A phenylalanine sits on the helical surface of Regulator of sigma D from Pectobacterium carotovorum subsp. carotovorum, offering its aromatic ring to a partner. That protein is the target here, and the binder is a 70-residue minibinder that lays two helices across the ring and its surroundings.

Target sequence: MLNQLQSLTEYVGGNNALIDQWLQARKQLLVAYYHLVGIKPNKEALSLLDEEALDNFCQNLVDYLSTGHFHLYEKMLHEAATHSEQLLALSTQLDFALQSNTQQIMTFYDNHLATAIDHDNCLEFQQALSSVGETLEERFTLEDNMIRLVYDN

Starting binder sequence: SRMLQMIHNMIRQRLADYAATLRAIGDAIGASGDGRRIAELEDLSADVHRESTATFKGLLDARAAVRRAQ

This is the structural model for those sequences.
């Protein structure tokens, strides 16, 4: 994952400040994610430390997803439209996949935020974090494909 | 702060609503065999995106204003 981020930065980011800032935001989100998954489950101690790590991850997650949909992806679709109708159509298909990915992430987020607050099921919480991580990896692939499609021509 | 948490929750709720609404529109497009209906649904999708983007921008401005006051 880190090597993939560095490779995309070298490929595109040297000539695009928007993409550089975006990949930095992705790195910050991943740091928050790995910090959260590194905390050992312990019902009594978990309530204080996990709440801070969980809040930090949730803030980074919501900001990453929102800035994607309402800033980066919009700019990429606009750029694609200046090139060709075919490029716009392909980029639009990737944008639809990103919308479905967001719904999946937000479903996990909403279902398991209340569970994390209750602290009644550490296994369910750990499984939810793993699922969010897998869904984020799928998202990063979709984003990378869209970035390459729009800017690698 | 409590105000920043409220704004975060508003941004979160708007994102969740956006994703669910766009999925419902996409499902309706996939179920339609009528080109006029599909075009209407695509226009609706664009309107939802435009409104959501404006709301998101307003919430970011509000967050920045709260941060300046603290």

At the start, the ring, target Phe70, is surrounded by binder Tyr18 from the first helix and Ser52, Thr53 and Phe56 from the second. The first helix also runs past target Val62, Gln99, Met106 and Asp110. Nothing here is measured in a lab: the structures are predicted, and each effect is judged from the computed interface.

## Mutant 1: position 22

Glutamine in place of Leu22, on the binder's first helix, is predicted to bind far better than the starting design. Both side chains rest against target Gln99. Farther along the helix, binder His8 gains a hydrogen bond to target Tyr109, and binder Arg12 meets target Met106. An amide may be a more suitable neighbour than a hydrocarbon for the polar Gln99, perhaps letting the whole helix settle. This mutant becomes the current lead.

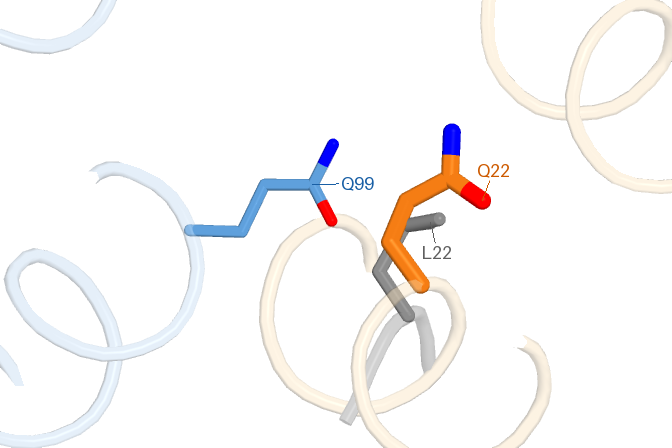
Glutamine (orange) in place of binder Leu22 (gray), with target Gln99 in blue. These views use one predicted model apiece and draw its polar contacts as dashes; the discussion ignores those that don't recur across predictions.

## Mutant 2: position 49

On the second helix, glutamine in place of His49 is predicted to be neutral. The histidine lies against target Glu74, whereas the glutamine hydrogen-bonds to the backbone of target His69. Binder Thr53 picks up a hydrogen bond to Glu74, while binder Arg23 loses its bond to target Ser100. The gains and losses appear to cancel, and His49 stays.

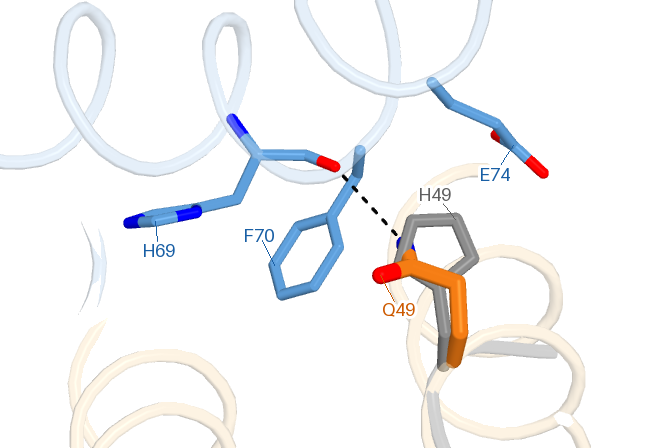
Glutamine in place of binder His49, with target His69, Phe70 and Glu74.

## Mutant 3: position 16

Lysine in place of Ala16, on the first helix, is predicted to be tolerated, with no clear gain. The lysine keeps alanine's contact with target Met106 and reaches on to form a salt bridge with target Asp110. That carboxylate already pairs with binder Arg12, which may be why another positive charge adds little. The swap is not carried forward.

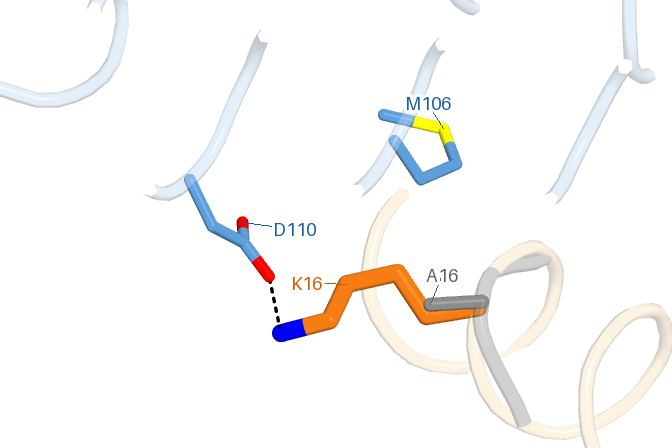
Lysine in place of binder Ala16, with target Met106 and Asp110.

## Mutant 4: positions 47 and 56

Glutamate in place of Asp47 and tyrosine in place of Phe56, both on the second helix, are together predicted to improve binding slightly. Neither acid at position 47 makes lasting contact with the target. The tyrosine keeps the ring's contacts with target Ser66 and Phe70 and adds a hydrogen bond to target Thr67, while binder Arg23 loses its bond to target Ser100. Because the swaps come together, neither can claim the small gain. Both enter the current lead.

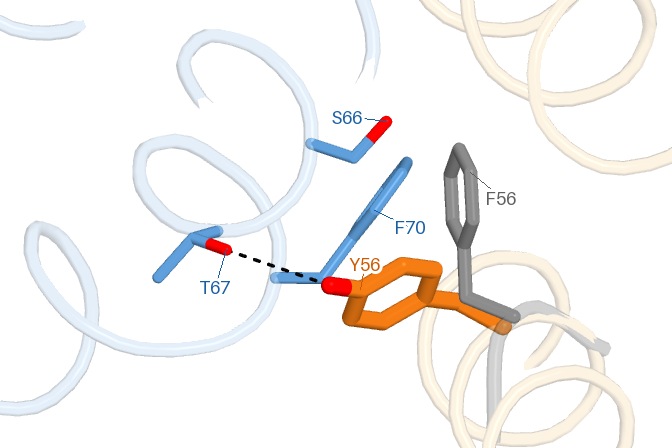
Tyrosine in place of binder Phe56, with target Ser66, Thr67 and Phe70.

## Mutant 5: positions 20 and 56

With arginine in place of Ala20 and phenylalanine in place of Tyr56, the binder is predicted to bind worse. Position 20, on the first helix, only grazes target Gln103 with either side chain. The phenylalanine touches target Thr67 but has no hydroxyl to bond with it. Along the first helix, binder Ile11 parts from target Val62, binder Ala16 parts from target Met106, and binder Arg12 loses its salt bridge to target Asp110. This loosening could account for the decline, but it cannot be assigned to either swap alone. Both are dropped.

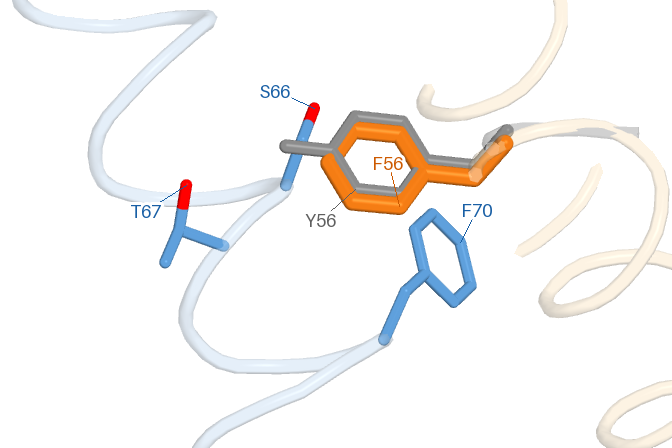
Phenylalanine in place of binder Tyr56, with target Ser66, Thr67 and Phe70.

## Mutant 6: position 23

Serine in place of Arg23, on the first helix, leaves predicted binding about the same. Like the arginine, the serine touches target Gln103 and hydrogen-bonds to it, which suggests that neither length nor positive charge is needed here. The current lead keeps Arg23.

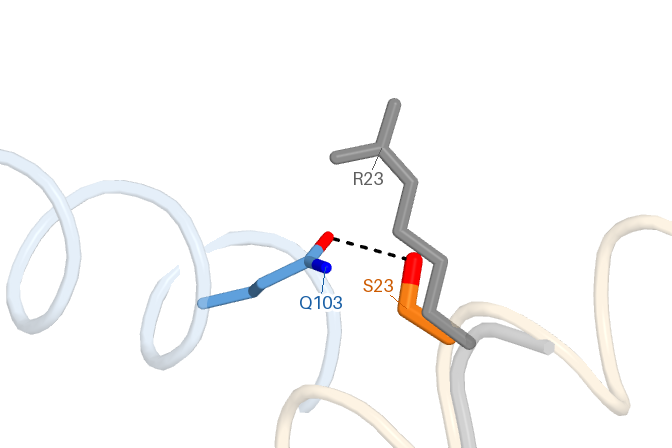
Serine in place of binder Arg23, with target Gln103.

## Mutant 7: position 16

Tyrosine in place of Ala16 is predicted to impair binding. Old and new binder side chains both lean on target Met106, so the contacts do not explain the loss. Since lysine is tolerated here, a broad, rigid ring may simply be harder to accommodate than a flexible chain. Ala16 is retained.

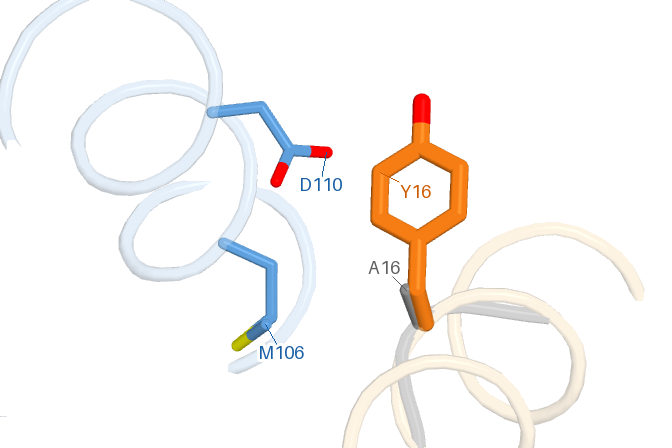
Tyrosine in place of binder Ala16, with target Met106 and Asp110.

## Mutant 8: positions 15 and 20

The combination of tryptophan in place of Leu15 and histidine in place of Ala20 is predicted to be severely damaging. In the current lead, Leu15 on the first helix nestles among target Leu65, Thr102 and Met106, while Ala20 only brushes target Gln103. The mutant cannot be placed reliably on the target, so its contacts are unknown. An indole may be too large for the space that leucine fills, although the histidine could also contribute. Neither swap is kept.

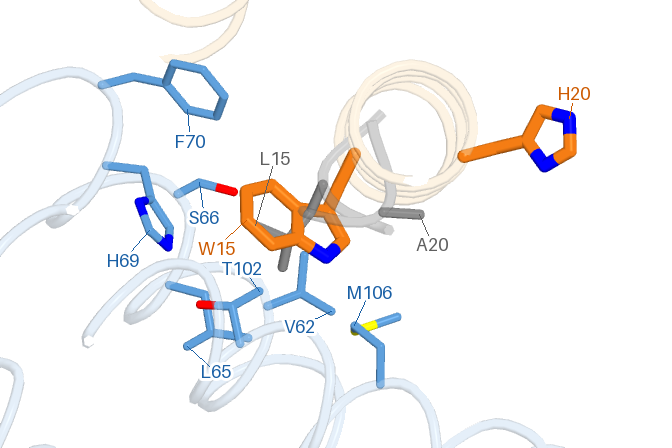
Tryptophan in place of binder Leu15 and histidine in place of binder Ala20, with target residues including Val62, Leu65, Thr102 and Met106.

## Mutant 9: position 23

Histidine in place of Arg23 is predicted to bind about as well as the current lead. The ring stays against target Gln103, reaches target Phe96, and hydrogen-bonds to target Ser100 instead of Gln103. Binder Ala19 also slips away from Gln103. Taken with the serine mutant, this suggests a position that accepts quite different polar side chains. Arg23 remains.

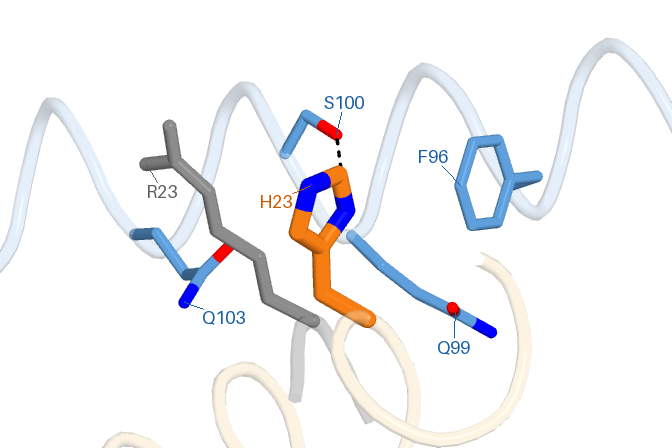
Histidine in place of binder Arg23, with target Phe96, Gln99, Ser100 and Gln103.

## Mutant 10: position 18

A neutral effect is predicted for phenylalanine in place of Tyr18, on the first helix. The ring still lies against target His69 and Phe70 and now touches target Gln99. Binder His49 gains contacts with target His69 and Glu74, and binder Arg23 moves its hydrogen bond from target Gln103 to Ser100. The hydroxyl seems dispensable, but removing it brings no advantage, and Tyr18 stays.

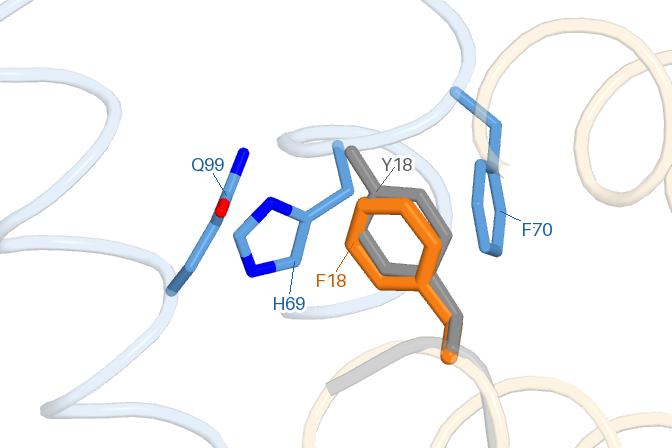
Phenylalanine in place of binder Tyr18, with target His69, Phe70 and Gln99.

## Mutant 11: position 12

Methionine in place of Arg12, on the first helix, is predicted to diminish binding sharply. Methionine preserves the packing against target Val62, Met106 and Tyr109 but, being uncharged, cannot form arginine's salt bridge with target Asp110. Binder Arg23 again shifts from target Gln103 to Ser100, a move that carries no evident cost in the previous mutant. The lost charge pair is therefore the likeliest cause, and the current lead keeps Arg12.

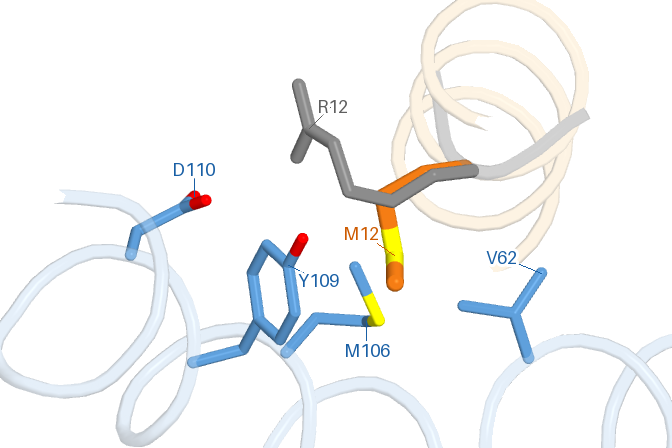
Methionine in place of binder Arg12, with target Val62, Met106, Tyr109 and Asp110.

## Mutant 12: position 57

Aspartate in place of Lys57, on the second helix, is predicted to boost binding. The lysine only skims target Phe70, whereas the aspartate hydrogen-bonds to target His71. Binder Tyr56 now meets His71 too, and binder His49 bonds to the backbone of target His69 and rests against target Glu74. A carboxylate is a good acceptor for an imidazole NH, and this pairing may help seat the second helix. The mutant becomes the current lead.

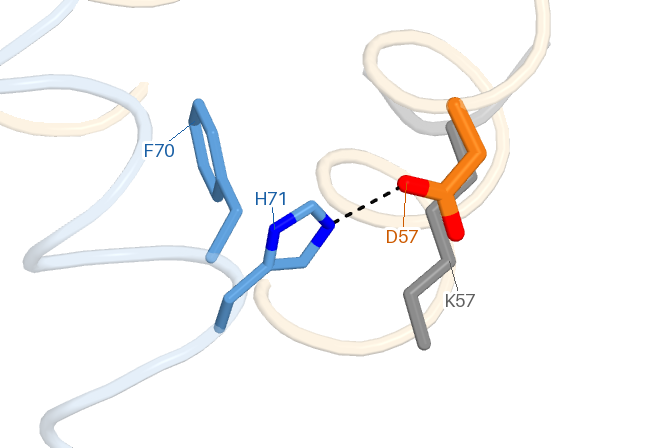
Aspartate in place of binder Lys57, with target Phe70 and His71.

## Mutant 13: position 56

Phenylalanine in place of Tyr56, this time alone, is predicted to be tolerated, with little change either way. The hydrogen bond to target Thr67 disappears, but the ring touches target Ser66, Thr67, Phe70 and His71. Packing shifts elsewhere, with binder Leu15 and Ala16 leaving target Met106 and binder His49 meeting Phe70. At least alongside Asp57, the hydroxyl seems to matter little, a reason for caution in using it to explain mutants 4 and 5. Tyr56 is kept.

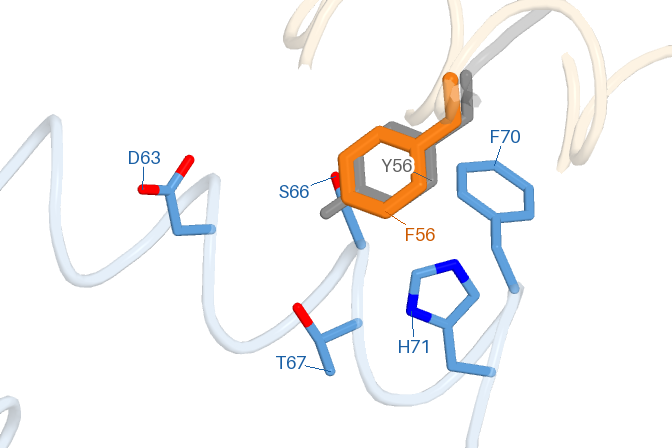
Phenylalanine in place of binder Tyr56, with target Asp63, Ser66, Thr67, Phe70 and His71.

## Mutant 14: position 22

Serine in place of Gln22 is predicted to be neutral. The smaller binder side chain maintains the contact with target Gln99 and adds a hydrogen bond to it. As serine matches glutamine, and glutamine far outperforms leucine, polarity probably counts for more than length here. Gln22 stays.

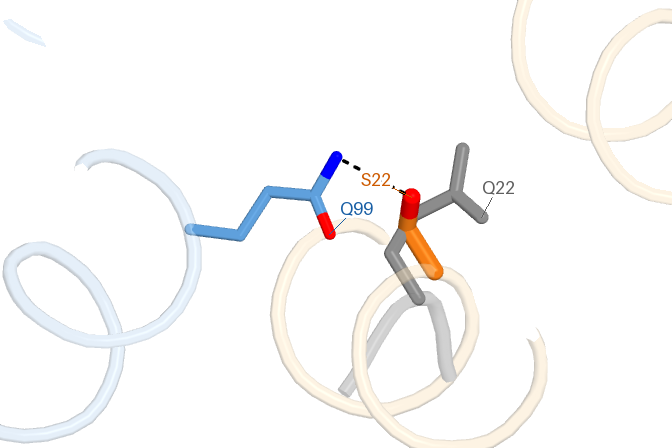
Serine in place of binder Gln22, with target Gln99.

## What the target wants

The best design overall is mutant 12, which differs from the start by Gln22, Glu47, Tyr56 and Asp57. It is predicted to bind far better than the starting design, and its interface is modelled with confidence.

Final binder sequence: SRMLQMIHNMIRQRLADYAATQRAIGDAIGASGDGRRIAELEDLSAEVHRESTATYDGLLDARAAVRRAQ

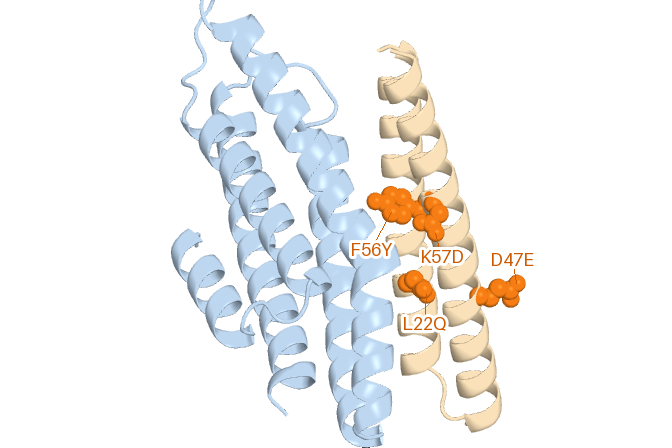
The whole final complex, with the target in pale blue, the binder in pale orange and the side chains that differ from the start as orange spheres.

On the binder's first helix, the predictions favor arginine at position 12, paired with target Asp110, and a polar residue such as glutamine or serine at position 22, beside target Gln99. Between them, binder Leu15 fills the largely hydrophobic patch formed by target Val62, Leu65, Thr102 and Met106. Target Phe70 is flanked by aromatic rings at binder positions 18 and 56, where tyrosine and phenylalanine can each serve. On the second helix, aspartate is favored over lysine at position 57, facing target His71. Binder positions 23 and 49 accept the polar alternatives tried, while binder His8 and Arg63 make polar contacts with target Tyr109 and Asp63, respectively, that no swap tests.

The predictions argue against removing the charge at binder position 12, placing leucine at 22, or putting a bulky ring at 16. They also disfavor tryptophan at 15 with histidine at 20, and arginine at 20 with phenylalanine at 56, though these warnings apply to the pairs and do not single out either partner.